# Mutating a minibinder against an Acinetobacter alpha/beta fold hydrolase

The binder covered a surface of strands, helices and adjoining loops on its target, an alpha/beta fold hydrolase from Acinetobacter. This surface offered backbone groups for hydrogen bonding and nonpolar side chains for packing.

Target sequence, possibly one domain of the protein: YSPAISAASGIDIQNVLQQERAWAGLQTKHLKVGDIEWVYSESGNSSKPTIILIHGLAGSRDNWNRVAYNLTPYYHVIIPDLPAHGDTKIPNDFDLSIPNLTEKLRRFAEAGHFEKNVHIAGHSMGGALALL

Starting binder, 91 residues: MEEIEKVVVDVDKPGFPVKKRETRRLPDGSERTRIIGSVTSPSGFSFDDIEIIPRPNKIVVKLLGPPNDPRLQVVPTFDPKTNELTLLVFR

Here is the predicted structure of the unmutated complex.
């Protein structure tokens, strides 16, 4: 990193992540579903087959940016930050159990209209959540 | 990150060792098939506990375990017309 970036706090990291998303063809989107303001990356639209990529524990939507670069020519790509991860914040006392996260993710996909002809993929915790 | 391997297996053939295959009737009268198996790529990467759940409007493919190389990311897709599971492997 340049000296200016190395001197900055998390702002430089966020700028790097924004550039990586843009390089992959991803735009940051927001969607309020119940008491959760979801933050997700999106490229394309439903004219292409939809794939939802679910990050694992301790990750964020940005774990998929480099893979998304190779998918965005062919897929409508959706990459949410799970509750309590990345930029998706949760209310106090939110239940972080897998059954509850799975239900919240299902509600997200319904609200965003990401439910037709969709592939859902994830690793570890993300794989468990892909039971939508 | 670059695609380093494309692995295609027919889930009805020995290249996809099936751990479990079950069909359940859902309350709406439809059926859900669930196939769990594993893949070893020609390059030696292994992907255990891949779960495939074809449904009328969507296909769920899950990688329940991590790949044996933690640097890998894998995007699975499944074509129910051909019974082919495709893994796009990235490093």
């Amino acid at each position: 990193y340049s000296p200016a970036i190395s001197a900055a706090s998390g702002i430089d990291i966020q700028n790097v992540l924004q550039q990586e998303r843009a390089w992959a063809g991803l735009q940051t989107k927001h969607l309020k579903v119940g008491d959760i303001e979801w933050v997700y990356s999106e490229s394309g639209n439903s004219s292409k087959p939809t794939i939802i990529l679910i990050h694992g524990l301790a990750g964020s939507r940005d774990n998929w940016n480099r893979v998304a670069y190779n998918l965005t020519p062919y897929y409508h790509v959706i990459i949410p930050d799970l509750p309590a991860h990345g930029d998706t914040k949760i209310p106090n006392d939110f239940d972080l159990s897998i059954p509850n996260l799975t239900e919240k993710l299902r509600r997200f996909a319904e609200a965003g209209h990401f439910e037709k002809n969709v592939h859902i993929a994830g690793h570890s915790m993300g794989g468990a959540l892909a039971l939508l | 990150m670059e695609e380093i391997e494309k692995v295609v297996v027919d889930v009805d053939k020995p290249g996809f060792p099936v751990k479990k295959r079950e069909t359940r009737r859902l309350p709406d009268g439809s059926e859900r098939t669930r196939i769990i198996g594993s893949v070893t790529s020609p390059s030696g990467f292994s992907f255990d506990d891949i779960e495939i759940i074809p449904r009328p409007n969507k296909i769920v493919v899950k990688l329940l375990g991590p790949p044996n190389d933690p640097r890998l990311q894998v995007v699975p897709t499944f074509d129910p017309k051909t019974n082919e599971l495709t893994l796009l492997v990235f490093r």

All structures and outcomes were computed rather than measured, with each change in binding reflecting how a structure prediction rated that mutant's interface.

Initially, the binder's sixth strand paired with the backbone of target Val118, Ile120, Gly122 and Ser124. Its seventh strand lay against target His119 and Ala121 and reached the target helix carrying Trp64, Val67 and Leu71. Each mutant was made from, and compared with, the best design so far, called the parent.

1. Lys58→Arg left predicted binding essentially unchanged. The sixth-strand lysine had rested against target Val118 and hydrogen-bonded to the backbone of target Leu132. Arginine preserved the positive charge, but its placement was uncertain, and the parent was kept.

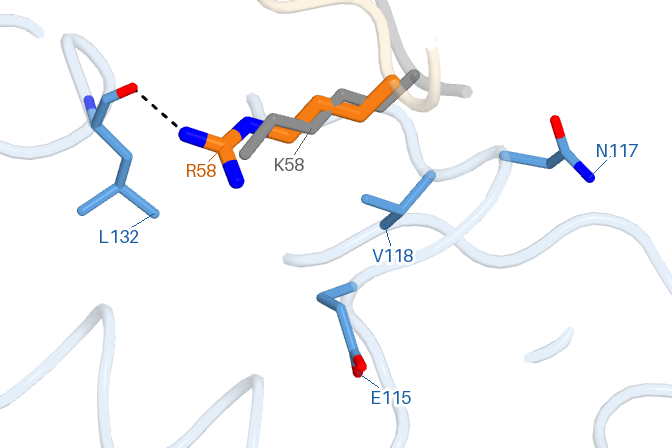
Lys58→Arg near target Val118 and Leu132, with the old side chain gray, the new one orange and target residues blue. The close-ups each come from a single predicted structure, whose polar contacts are dashed; some don't hold up in repeat predictions, and the text doesn't count them.

2. Met1→Ile + Phe90→Leu weakened the modelled interaction. Both binder residues had touched the target helix, the terminal methionine at Arg66 and Val67, the eighth-strand phenylalanine at Val67 and Asn70. Shorter side chains may have covered it less well, but the mutant had no reliable pose, and neither mutation was tested alone.

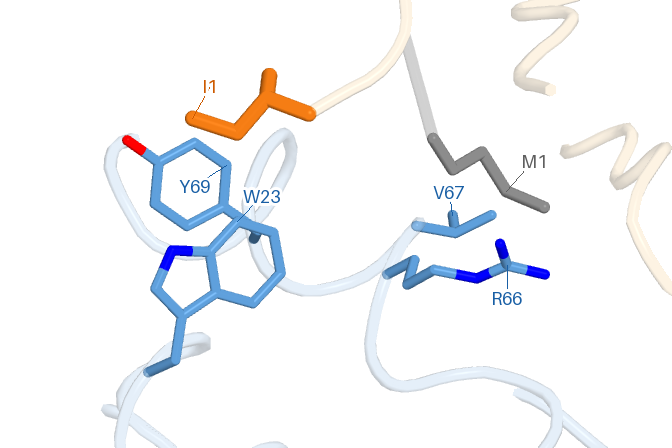
Met1→Ile, overlaid on the parent's pose, beside target Arg66 and Val67.

3. Arg55→Gln made no appreciable difference to predicted binding and was not retained. The fifth-strand arginine had hydrogen-bonded to the backbone of target Leu132, which glutamine only grazed. That bond therefore seemed dispensable in this parent.

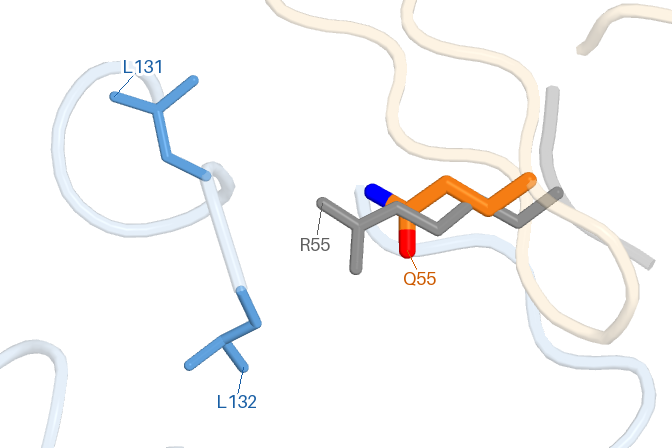
Arg55→Gln beside target Leu131 and Leu132.

4. With Gln73→Leu + Phe90→Leu, predicted binding was reduced. Binder Gln73, on the seventh strand, had hydrogen-bonded to the backbone of target Asn63 and lain against target Trp64 and Val67. Leucine's side chain could not supply that bond. Phe90→Leu had now appeared in two weaker mutants, but always with another mutation and without a dependable structure, leaving its role unresolved.

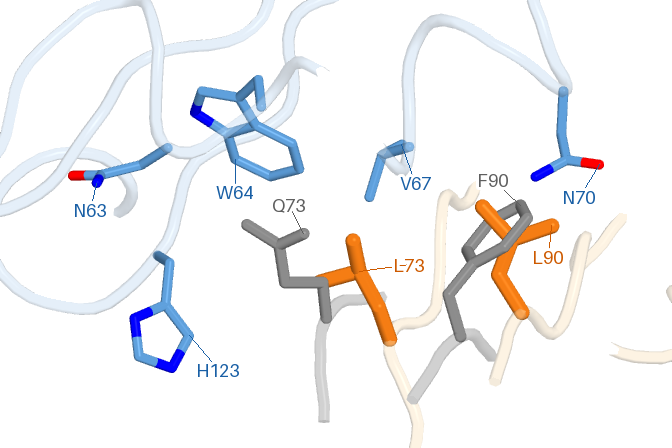
Gln73→Leu + Phe90→Leu among target Asn63, Trp64, Val67 and Asn70.

5. Lys62→Val strengthened the modelled interaction, and this mutant became the parent. The sixth-strand lysine had contacted target Gly127, Ala130 and Leu131, whereas valine formed a backbone-to-backbone hydrogen bond with target Ile120. Valine's preference for strand conformations may have helped the chains pair. Elsewhere, binder Met1 gained a backbone hydrogen bond to target Asn70, and binder Ile53 met target Leu131.

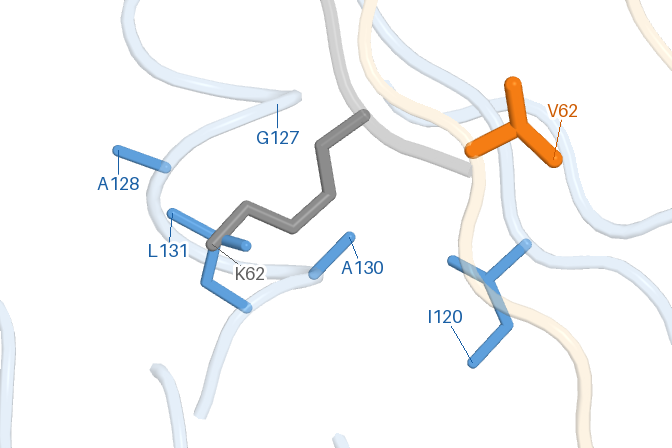
Lys62→Val with target Ile120, Gly127, Ala130 and Leu131.

6. Ile53→Glu + Gln73→Tyr reduced predicted binding. In the parent, the fifth-strand isoleucine had leaned on target Leu131, and the glutamine on target Val67. A charge beside leucine or a bulky ring against the helix could have been unfavorable, though the new contacts could not be established.

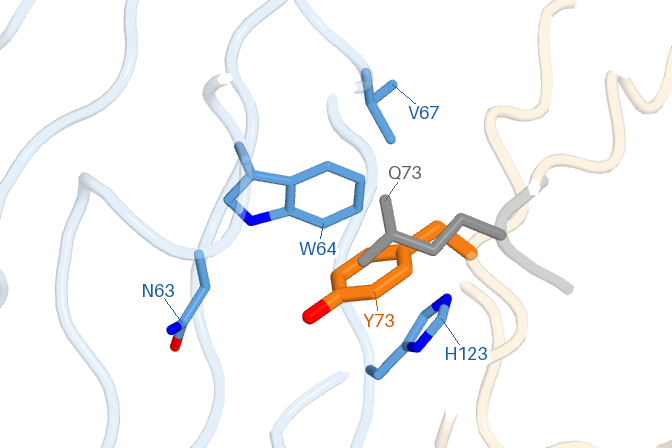
Gln73→Tyr near target Asn63, Trp64 and Val67.

7. Ile59→Tyr + Gln73→Leu + Pro76→Ser made the modelled interaction much weaker. The original residues, on the sixth and seventh strands, had touched target Glu115 and Val118, target Val67, and target Ala121, respectively. Packing may have suffered on both strands, but no trustworthy pose emerged and the three effects could not be separated.

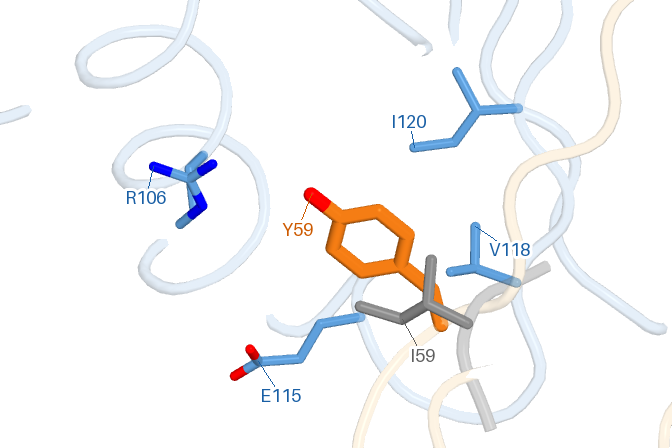
Ile59→Tyr beside target Glu115, Val118 and Ile120.

8. After Glu2→Gln + Val75→Ile, predicted binding fell. Binder Glu2, on the first strand, had only brushed target Asn70, while binder Val75, on the seventh, sat against target Leu71. Isoleucine's extra carbon may have crowded that site, although the pose was uncertain and the lost charge could also have mattered.

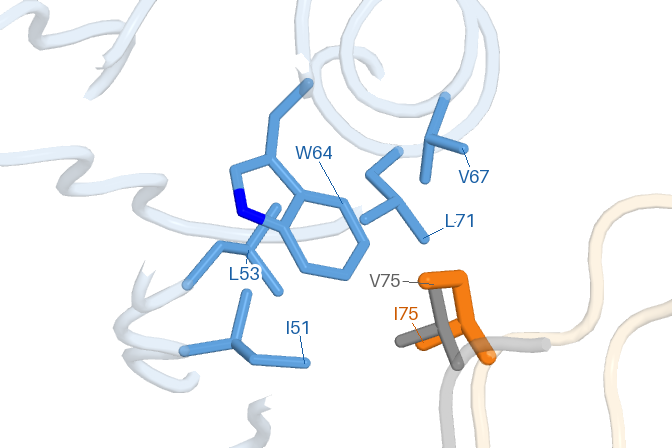
Val75→Ile among target Leu53, Trp64, Val67 and Leu71.

9. Asn83→Gly sharply reduced predicted binding. This eighth-strand asparagine had no persistent contact with the target, and the mutant could not be placed reliably, so contacts did not explain the loss. Glycine's flexibility might have unsettled the binder's own fold.

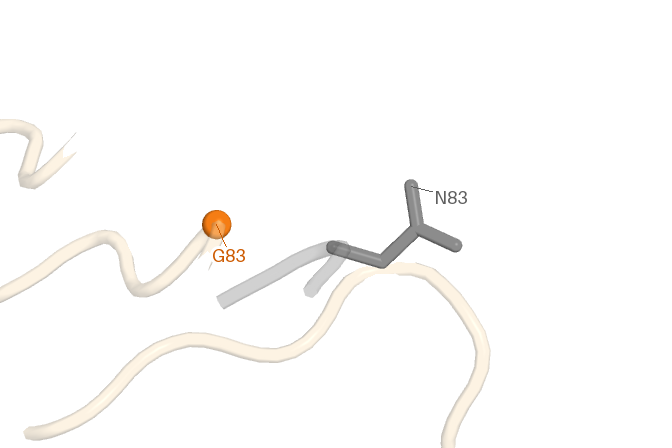
Asn83→Gly, overlaid on the parent's pose, with no target residue close enough to draw.

10. Val75→Thr greatly weakened the modelled interaction. Valine had nestled against target Leu71, and threonine offered nearly the same shape with a hydroxyl replacing one methyl group. Although its position was unresolved, the likely cost was polarity in a hydrophobic site. Together with mutant 8, this suggested a position sensitive to polarity and possibly to size.

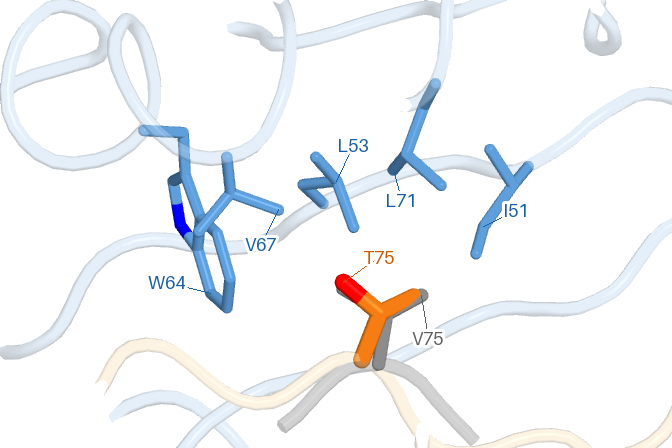
Val75→Thr among target Ile51, Leu53, Trp64 and Leu71.

11. Arg32→Leu + Ile53→Phe + Lys58→Met improved predicted binding, and all three were carried forward. Binder position 32, on the third strand, traded a glancing contact with target Leu131 for one with target Ala130, and position 53 shifted its packing the same way. Where lysine had touched target Asn117, methionine reached target Glu115, Val118 and Ile120. Its flexible, nonpolar chain plausibly suited the latter two, though no mutation could be credited alone. Binder Asn57 and Val61 gained backbone bonds to target Val118 and Gly122, respectively, while binder Met1 lost its helix contacts and binder Ile4 met target Asn70.

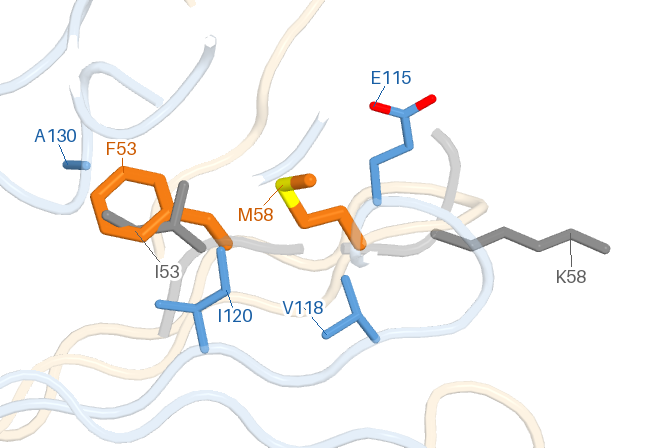
Lys58→Met + Ile53→Phe, with the old binder overlaid on the new pose, near target Glu115, Val118, Ile120 and Ala130.

12. With Val60→Phe + Leu63→His, the modelled interaction became far weaker. On the sixth strand, valine had lightly touched target Ile120 and Leu129, while leucine had backbone bonds to target Gly122 and Ser124 and lay against target His123. The new rings may have disturbed strand pairing, but there was no reliable structure to confirm it.

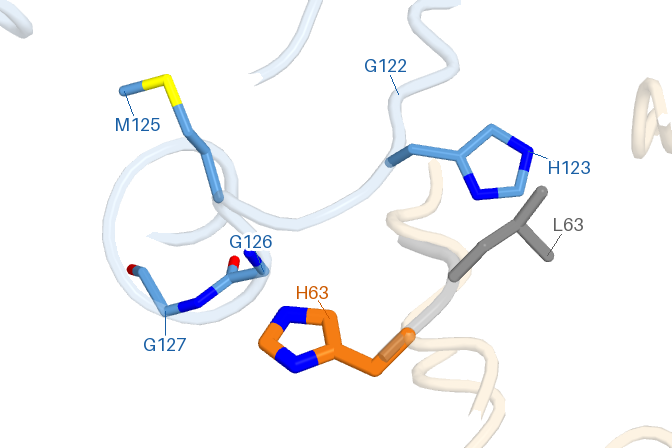
Leu63→His, overlaid on the parent's pose, near target Gly122 and His123.

13. Phe47→Glu + Arg55→Tyr caused a large drop in predicted binding. Arginine had bonded to the backbone of target Leu132, while the fourth-strand phenylalanine had no lasting target contact. The new arrangement was uncertain. Since glutamine had been tolerated at position 55 earlier, tyrosine's bulk or damage to the binder's fold from glutamate seemed likelier causes than losing that bond.

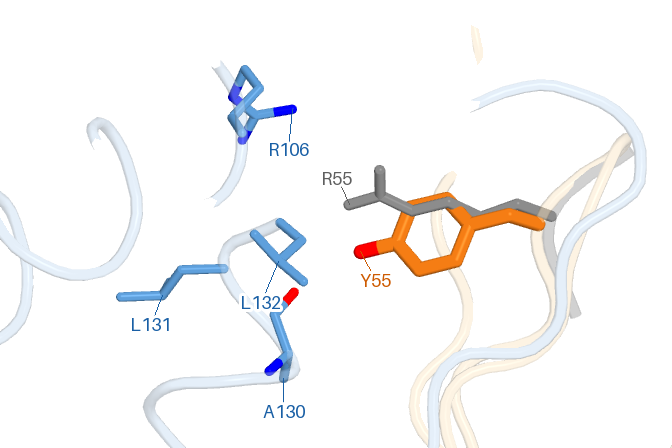
Arg55→Tyr, overlaid on the parent's pose, beside target Ala130, Leu131 and Leu132.

14. Asn57→Ile + Phe78→Asn left the modelled interaction much weaker. Binder Asn57, in a loop, had bonded to target Asn117 and Val118, and binder Phe78, on the seventh strand, to target His119. These bonds used the binder's backbone, so the side chains may have acted indirectly through local shape. The mutant's own contacts remained undetermined.

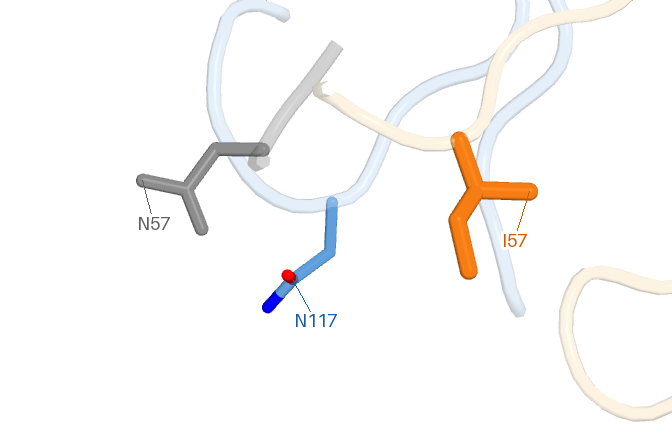
Asn57→Ile, overlaid on the parent's pose, beside target Asn117.

15. Pro17→Arg + Phe53→Ile greatly improved predicted binding, giving a new parent. Binder position 17, on the second strand, had no consistent target contact before or after, and the restored isoleucine touched target Ala130 as phenylalanine had. Binder Met1 regained target Arg66, Val67 and Asn70, while binder Ile4, Asn57 and Leu63 lost contacts with target Asn70, Val118 and His123, respectively. Contacts at the mutated sites did not explain the gain. Removing proline may have regularized its strand, but that mutation was not isolated.

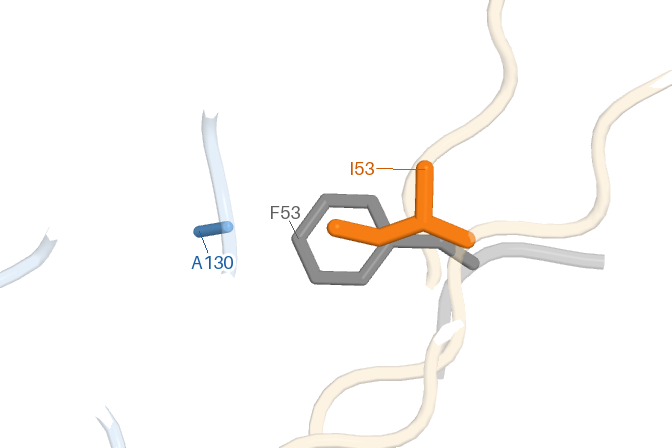
Phe53→Ile beside target Ala130.

16. Leu63→Asn reduced predicted binding steeply. Leucine had both packed against target Gly122 and paired with its backbone, whereas asparagine only skimmed target Gly122, His123 and Ser124. Binder Val61 also lost its bond to target Gly122, and binder Arg55 and Val62 lost packing against target Leu132 and Ser124, respectively. A polar residue less suited to strands probably loosened this end of the pairing.

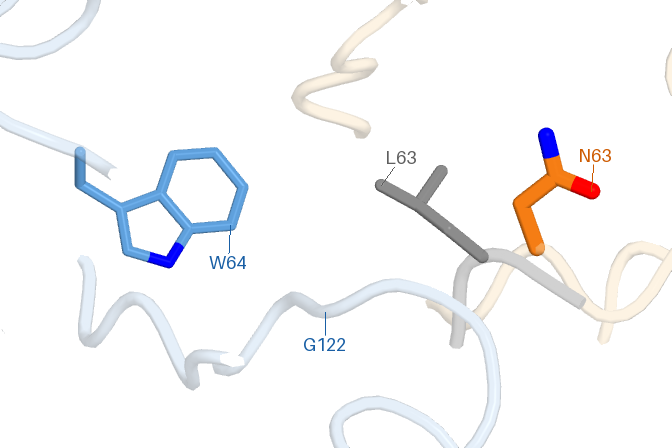
Leu63→Asn near target Trp64 and Gly122.

The best design was mutant 15, with a confidently modelled interface and predicted binding far stronger than at the start. It carried Pro17→Arg + Arg32→Leu + Lys58→Met + Lys62→Val.

Final sequence: MEEIEKVVVDVDKPGFRVKKRETRRLPDGSELTRIIGSVTSPSGFSFDDIEIIPRPNMIVVVLLGPPNDPRLQVVPTFDPKTNELTLLVFR

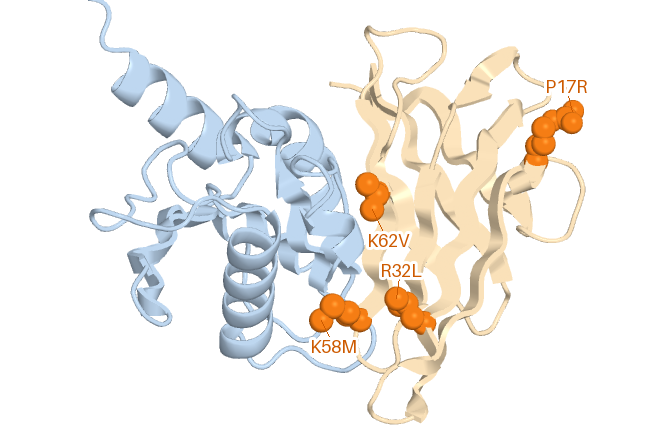
The whole final complex, with the target pale blue, the binder pale orange and side chains differing from the start as orange spheres.

For this target, the predictions favored backbone pairing supported by nonpolar side chains. Binder Ile59, Val61 and Leu63 paired along target Val118, Ile120 and Gly122. Around them, binder Met58 covered target Ile120, while binder Ile53, Val60 and Val62 together covered target Leu129, Ala130 and Leu132. At the target helix, the favored binder kept a small hydrophobic Val75, a hydrogen-bonding Gln73 and the larger nonpolar Met1 and Phe90, although the last three were changed only in combinations. The clearest things to avoid were polar replacements at binder positions 63 and 75 and glycine at position 83. New rings on the pairing strand also looked unfavorable, on the less direct evidence of combined mutations.